Nanobody mutants against a DUF4325 domain-containing protein from Bacillaceae

The surface covered by the nanobody on this DUF4325 domain-containing protein consists of helical segments and a loop, with hydrophobic side chains lying among polar and charged ones. All structures and effects described here were obtained by comparing computed models of the complex, and none was measured.

Target sequence: MRAPMAQWGTALTERDLGREIRTHFLDSLSLDNTIVVDFANVEMINSSFADELFAKLIAEVGASKVRAKVKLVNTSPVIKIIINEAIFTRSKMPAK

Starting nanobody (VHH) sequence: QVQLVESGGGLVQAGGSLRLSCAASGYTGSIFIVGWFRQAPGKEREGVAAMDLRRGETLYADSVKGRFTISRDKGKNTVYLQMDSLKPEDTATYYCAAYYAVPGGNSAVQWGQGTQVTVSS

The predicted pose of the binder on its target:
Amino acid sequence: MRAPMAQWGTALTERDLGREIRTHFLDSLSLDNTIVVDFANVEMINSSFADELFAKLIAEVGASKVRAKVKLVNTSPVIKIIINEAIFTRSKMPAK
Amino acid sequence: QVQLVESGGGLVQAGGSLRLSCAASGYTGSIFIVGWFRQAPGKEREGVAAMDLRRGETLYADSVKGRFTISRDKGKNTVYLQMDSLKPEDTATYYCAAYYAVPGGNSAVQWGQGTQVTVSS
């Protein structure tokens, strides 16, 4: 599966959008597919979008599967740091 | 709310240097990531450099690695972009963006108004 993120805009900042895309990624992963997430022409994301799409994906299917099956390409430095921060922040959340 | 003011832009000869500043005010204690972006006429805005203020990680676009350095002044709520070995293709409006925590585990982003950098041959 290839996901050109710019099909949803140059700035991706909405939790509902992140959740919707995560549903598509979950469906693709259930079929044992690799996902190429393409950030070409995406200027910006925020932490809420990154948490909904990536951090919650890891929480649901596990880091090993995401690392093996989900590939990010054409990420800007800010986009990559935001994704890394969102993953780190959710990994530190207590169960309560 | 966070307010951002960029400064340090201007006209410089190719091979020269500039240092951009992004000064933050307001609820600055919740800022956890700062990024630098640029937009040249007729082009999309692109990310140039970013710093995670909590973890200390820095990342750069390939086009500026080795020439640009992002740094911070811990005491002044200011992030810098040192731009060395400037080329005409670095000509753009440069923006900073700050990512800050808001209640409920969410985050928000604030943009500066931009500062012009012009590199002449």
């Amino acid at each position: 599966m290839r996901a050109p993120m710019a099909q949803w805009g140059t700035a991706l900042t909405e939790r509902d959008l992140g959740r919707e895309i995560r549903t598509h990624f979950l469906d693709s992963l259930s079929l044992d597919n690799t996902i190429v997430v393409d950030f070409a022409n995406v200027e910006m994301i925020n932490s809420s979008f990154a948490d909904e799409l990536f951090a919650k994906l890891i929480a649901e299917v596990g880091a090993s599967k995401v690392r093996a099956k989900v590939k990010l390409v054409n990420t800007s430095p800010v986009i990559k740091i935001i994704i890394n921060e969102a993953i780190f922040t959710r990994s530190k959340m207590p169960a309560k | 709310q966070v307010q951002l003011v960029e400064s340090g832009g201007g006209l410089v000869q190719a091979g020269g240097s500039l240092r951009l500043s992004c000064a933050a005010s307001g609820y600055t204690g919740s800022i956890f990531i700062v990024g630098w972006f640029r937009q040249a006429p007729g082009k999309e805005r692109e990310g140039v450099a970013a710093m995670d203020l909590r973890r200390g990680e820095t990342l750069y676009a390939d086009s500026v690695k080795g020439r640009f350095t992002i740094s911070r002044d811990k005491g002044k709520n200011t992030v810098y972009l040192q731009m060395d070995s400037l080329k005409p293709e670095d000509t753009a409006t440069y923006y900073c963006a700050a990512y800050y925590a808001v209640p409920g585990g969410n985050s928000a982003v604030q943009w500066g108004q931009g500062t012009q950098v012009t590199v002449s041959s």

Residues are numbered sequentially along each chain, not by an antibody scheme. Every swap was made in the nanobody, and each mutant was built on and compared with the best design so far, called the current lead. The starting nanobody, which filled that role first, could not be placed reliably on the target.

1. Ala50→Met lengthened a small CDR2 side chain that had no established target contacts. Predicted binding was reduced, and the swap was dropped. The mutant had no reliable placement either, so contacts could not explain the loss.

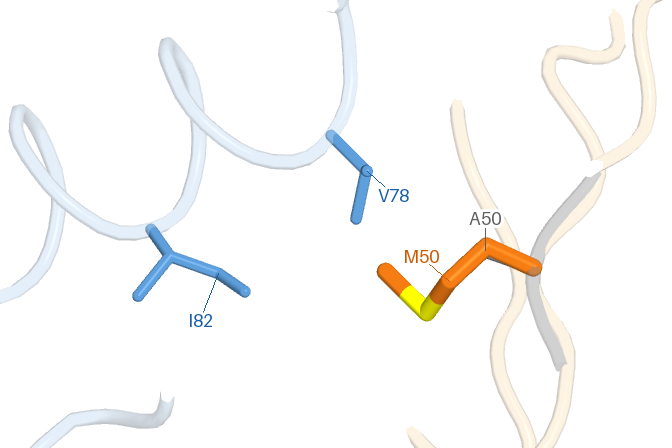
Ala50→Met near target Val78 and Ile82, with the old nanobody overlaid on the new pose, the old side chain gray, the new one orange and target residues blue. Dashes in these pictures mark polar contacts in a single prediction; only those that persist from model to model count as bonds in the text.

2. Leu59→Lys put a positive charge in place of a hydrophobic CDR2 residue whose partners were unknown. This left predicted binding essentially unchanged. The binding mode remained uncertain, and the current lead kept its leucine.

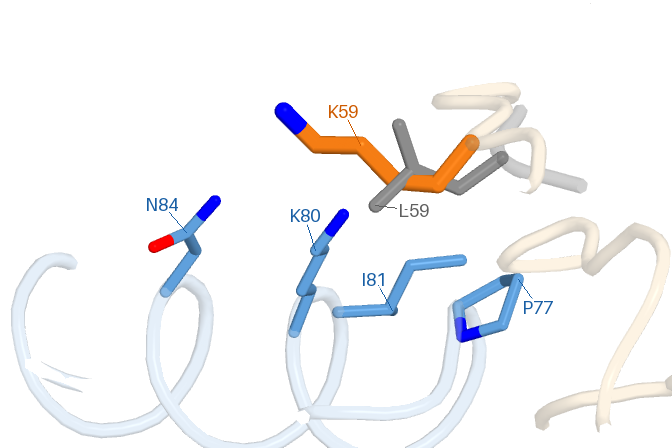
Leu59→Lys with target Pro77, Lys80, Ile81 and Asn84.

3. Tyr99→Arg replaced an aromatic CDR3 residue, also without defined contacts, by a long cationic one. The mutant showed reduced predicted binding and was set aside. No dependable pose emerged to suggest why.

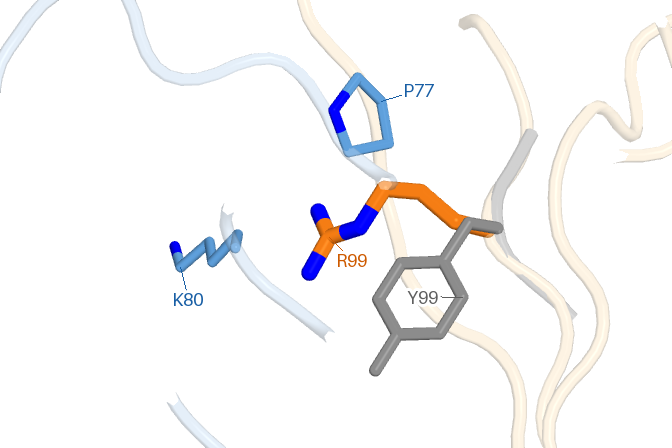
Tyr99→Arg near target Pro77 and Lys80, with the old nanobody overlaid on the new pose.

4. Arg54→Glu reversed a charge in CDR2, where the arginine had no assignable partner. Predicted binding was reduced, so arginine stayed. A negative charge may have been unwelcome here, although the models were too uncertain to show what it faced.

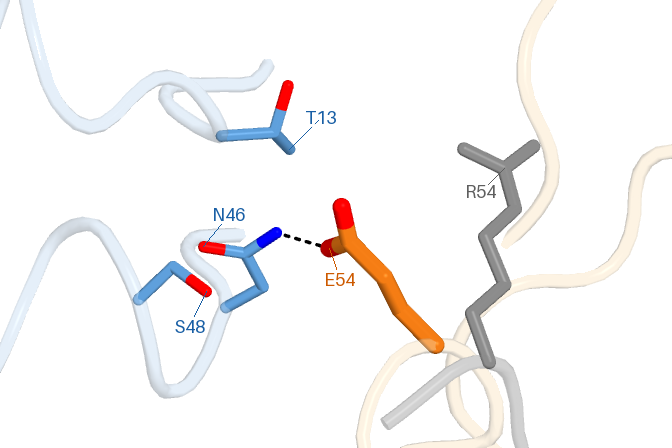
Arg54→Glu near target Thr13, Asn46 and Ser48, with the old nanobody overlaid on the new pose.

5. Tyr99→Ala cut the unplaced CDR3 tyrosine back to a methyl group. As with arginine, predicted binding was reduced and the swap was discarded. Simply removing the ring did not help, and the orientation of the nanobody stayed unresolved.

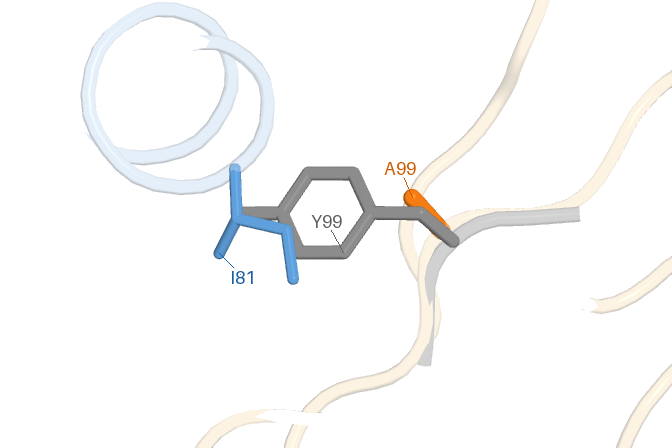
Tyr99→Ala near target Ile81, with the old nanobody overlaid on the new pose.

6. Leu59→Trp introduced a large aromatic ring at a CDR2 site with no known contacts. The result was reduced predicted binding, and the current lead stood. Bulk was a possible cause, but there was no trustworthy pose in which to check it.

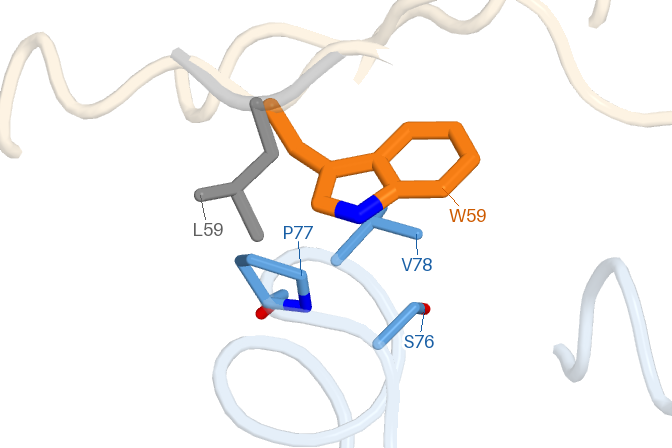
Leu59→Trp near target Ser76, Pro77 and Val78, with the old nanobody overlaid on the new pose.

7. Phe32→Leu in CDR1 and Glu57→Asp in CDR2 together shrank two residues, neither with defined contacts. Predicted binding was reduced, and both swaps were dropped. The mutant gave no reliable complex, and the loss could not be assigned to either swap.

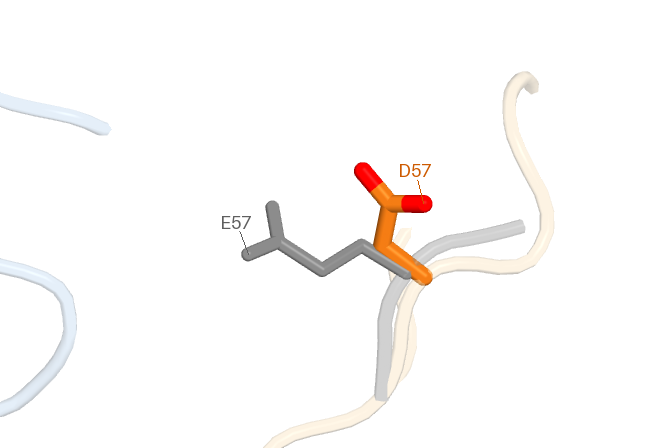
Glu57→Asp, with the old nanobody overlaid on the new pose and no target residue close enough to be drawn.

8. Leu59→Arg placed a guanidinium group at the CDR2 leucine, whose partners were still undetermined. Predicted binding was reduced, and leucine was retained. Since lysine had been tolerated, the larger ends of arginine and tryptophan seemed a likelier problem than charge, though no contacts supported this.

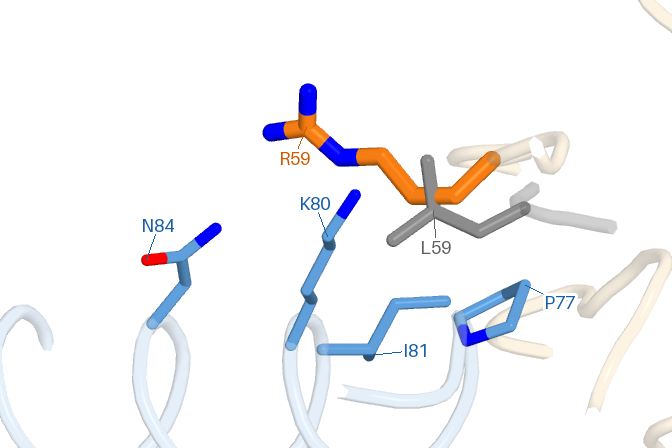
Leu59→Arg with target Pro77, Lys80, Ile81 and Asn84.

9. Asp52→Ser exchanged a CDR2 carboxylate with no established contacts for a small hydroxyl. Predicted binding was improved, and the mutant became the current lead. The nanobody now adopted a credible pose, with Ser52 resting against target Ile81 and hydrogen-bonding to target Glu85. Aspartate in that position would probably have repelled the glutamate, whereas serine could donate a hydrogen bond to it.

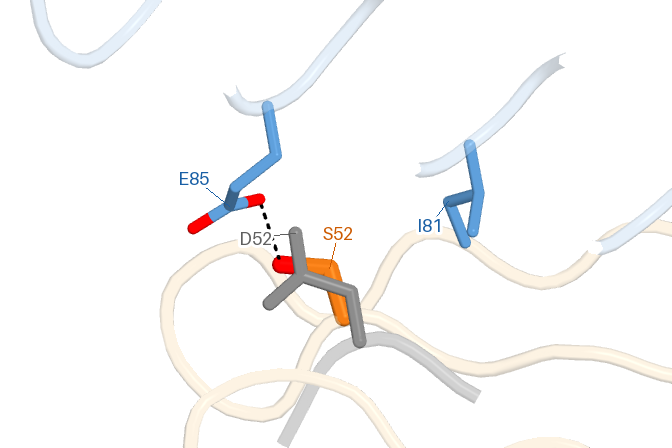
Asp52→Ser with target Ile81 and Glu85.

10. Ser52→Thr and Val109→Ile each added a methyl group. The serine had contacted target Ile81 and Glu85, and the CDR3 valine had lain against target Met44. Together the swaps reduced predicted binding, and neither was kept. The pose became uncertain again, perhaps through crowding, although the two sites could not be judged separately.

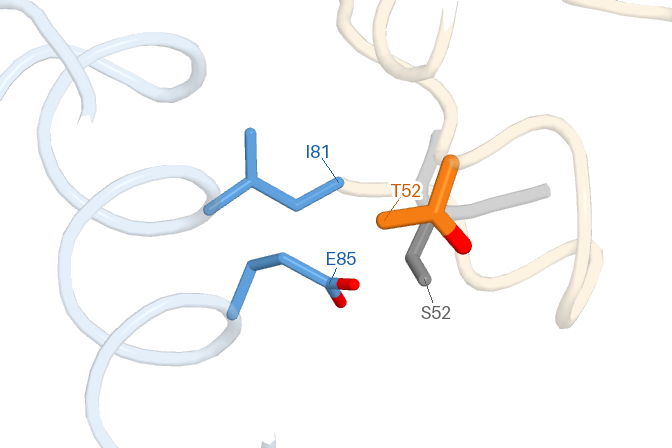
Ser52→Thr with target Ile81 and Glu85.

11. Phe32→Arg in CDR1 was combined with Ala108→Lys in CDR3. The phenylalanine had leaned on target Glu85, while the alanine had no persistent contact. The pair improved predicted binding, and both swaps entered the current lead. Arg32 only grazed Glu85, and Lys108 found no stable partner, so direct contacts did not account for the gain. Added positive charge may have suited the target's acidic residues, but neither swap could be credited alone.

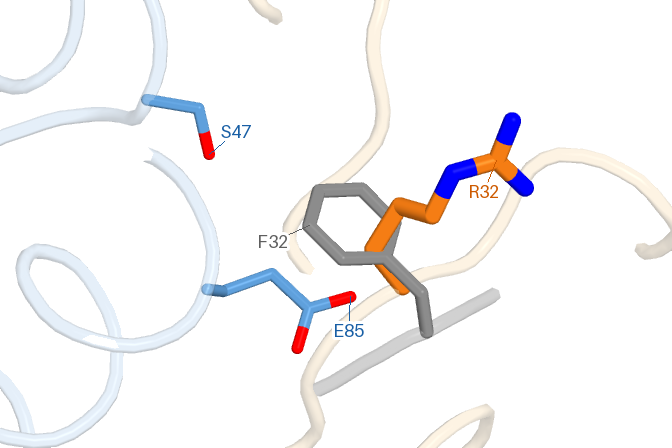
Phe32→Arg with target Ser47 and Glu85.

12. Ala50→Thr enlarged the CDR2 residue that now sat against target Val78 and Ile81. Predicted binding was sharply reduced, and the swap was rejected. The mutant no longer had a well-defined pose. Given the earlier loss with methionine, this hydrophobic spot probably had room for little more than a methyl group.

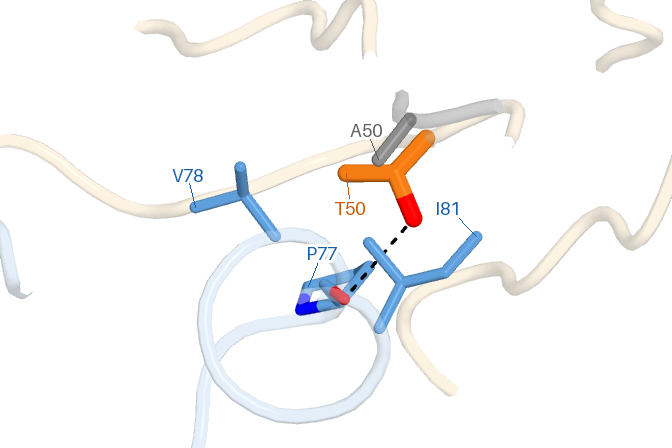
Ala50→Thr with target Pro77, Val78 and Ile81.

13. Ser107→Pro altered a CDR3 residue that had touched target Ser47 and hydrogen-bonded to target Asn46 and the backbone of Ser47 and Ser48. Its own backbone had also bonded to Ser48. Predicted binding was reduced, so serine stayed. Proline, which lacks both a hydroxyl and a backbone NH, merely rested on Asn46, and the missing bonds were the likely cause. Elsewhere, nanobody Arg55 gained packing against target Glu85, but nanobody Arg45 lost its salt bridge to target Glu43, and nanobody Ile33 and Ser52 lost their packing on Glu85 and Ile81, respectively.

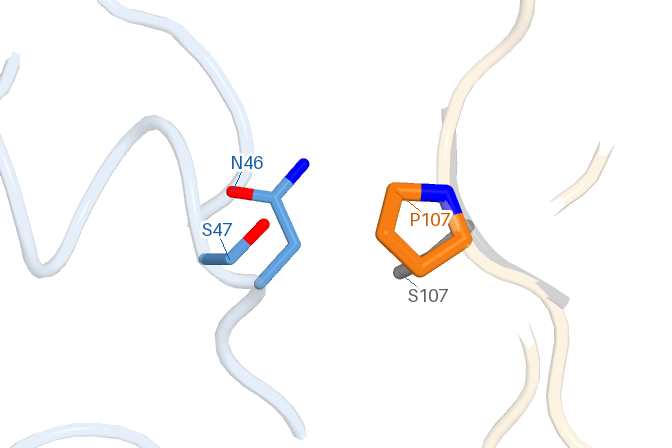
Ser107→Pro near target Asn46 and Ser47, with the old nanobody overlaid on the new pose.

14. Arg55→Gln neutralized a CDR2 residue that had formed a salt bridge with target Glu85 and lain along target Asn84 and Phe88. A large reduction in predicted binding followed, and the current lead kept arginine. The mutant could not be positioned with confidence. Shorter and uncharged, glutamine presumably could replace neither the ion pair nor the extended contact.

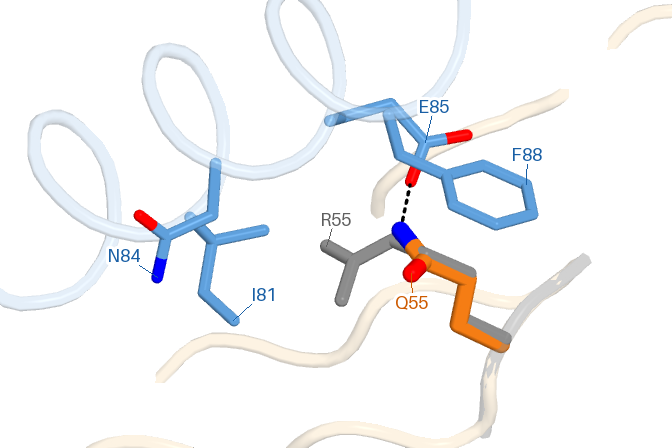
Arg55→Gln with target Ile81, Asn84, Glu85 and Phe88.

15. Tyr99→Asp put a short acidic side chain in place of the CDR3 ring that had contacted target Val78 and Ile82. Predicted binding was greatly improved, and this mutant became the current lead. Asp99 lay against target Asn46 and hydrogen-bonded to both the side chain and the backbone of target Ser47. Nanobody Asn106 and the backbone of Gly105 gained hydrogen bonds to target Arg15, and nanobody Val109 reached Asn46, while nanobody Arg54 lost contact with target Phe88. Ser47 lies at the start of a helix, where exposed backbone NH groups favor a carboxylate. This probably anchored CDR3 in a way that arginine and alanine, tried on the starting nanobody, could not.

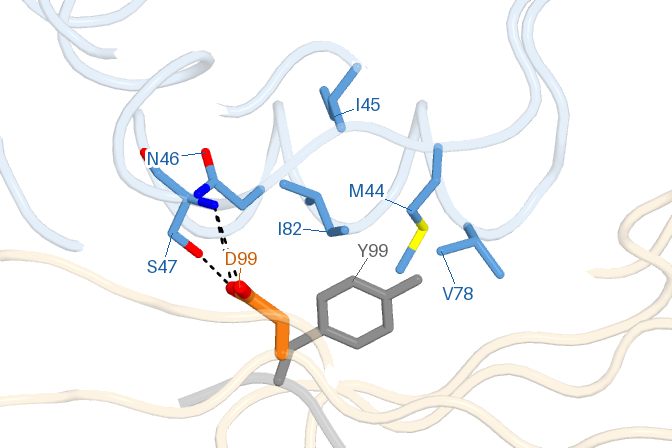
Tyr99→Asp with target Met44, Ile45, Asn46, Ser47, Val78 and Ile82.

16. Arg32→Gly removed a CDR1 side chain that had only brushed target Ser47 and Glu85. Predicted binding was practically unchanged, and the current lead kept Arg32. Glycine made no lasting contact, and nanobody Ser52 and Arg55 lost their packing on target Ile81 and Asn84, respectively. The arginine thus appeared dispensable in this background.

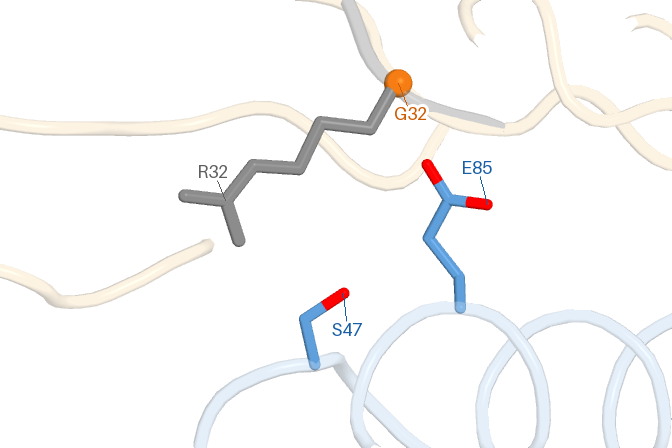
Arg32→Gly with target Ser47 and Glu85.

17. Asn106→Arg replaced a CDR3 residue that had hydrogen-bonded to target Arg15. With predicted binding effectively unchanged, the swap was not adopted. Arg106 lacked that bond and made only a glancing contact with target Ser48, which suggested that the bond to Arg15 contributed little.

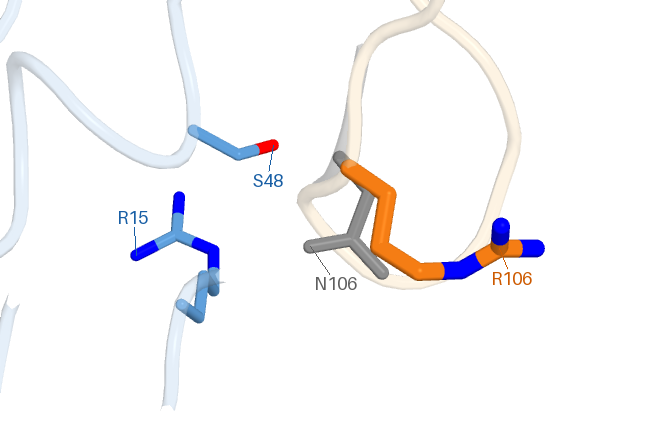
Asn106→Arg with target Arg15 and Ser48.

18. Arg54→Asn shortened a CDR2 residue that had formed a salt bridge with target Glu85 and a hydrogen bond with target Thr89. Predicted binding was about unchanged, and arginine was retained. Asn54 scarcely reached Glu85. Nanobody Ser107 gained a hydrogen bond to target Ser48, while nanobody Ser52 and Arg55 lost their packing on target Ile81 and Asn84. Arg55 may have sufficed to pair with Glu85, leaving position 54 tolerant of a neutral residue, though not of the like-charged glutamate tried earlier.

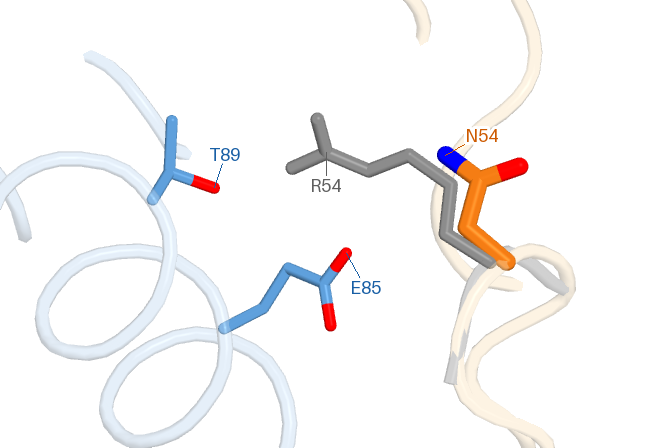
Arg54→Asn with target Glu85 and Thr89.

The best design overall was mutant 15, which carried Phe32→Arg, Asp52→Ser, Tyr99→Asp and Ala108→Lys. Its predicted binding was greatly improved over that of the starting nanobody, and its interface was modelled with confidence.

Final nanobody sequence: QVQLVESGGGLVQAGGSLRLSCAASGYTGSIRIVGWFRQAPGKEREGVAAMSLRRGETLYADSVKGRFTISRDKGKNTVYLQMDSLKPEDTATYYCAADYAVPGGNSKVQWGQGTQVTVSS

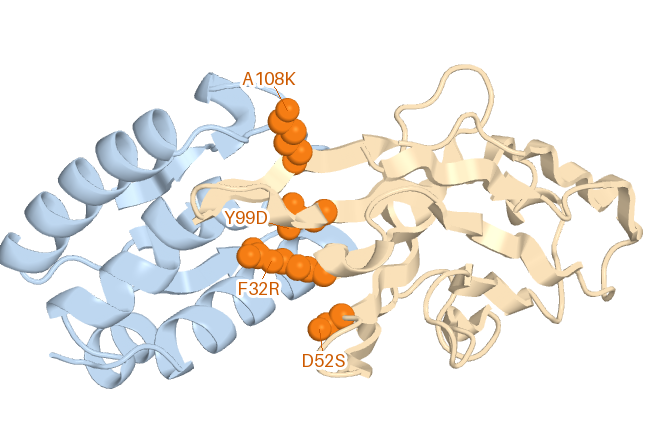
The whole final complex, with the target pale blue, the nanobody pale orange and the side chains that differ from the start shown as orange spheres.

The predictions favored a binder that engaged two neighboring parts of this target. On the helix running from target Pro77 to Thr89, the hydrophobic face was covered by nanobody Ile33, Phe37, Ala50, Leu59 and Ala61, and position 50 did best when small. Target Glu85 called for a small hydrogen-bond donor at nanobody position 52 and a long cationic side chain at 55. At target Asn46 to Ser48, the models favored a short carboxylate at nanobody position 99 and a hydrogen-bonding serine at 107. Beside this site, nanobody Phe37, Val109 and Trp111 covered target Met44, and nanobody Arg45 paired with target Glu43, although none of these was varied alone. Nanobody positions 32, 54 and 106 each tolerated a substitution. The predictions disfavored acidic residues at nanobody positions 52 and 54 near target Glu85, extra bulk at 50 or 59, loss of the arginine at 55, and proline at 107.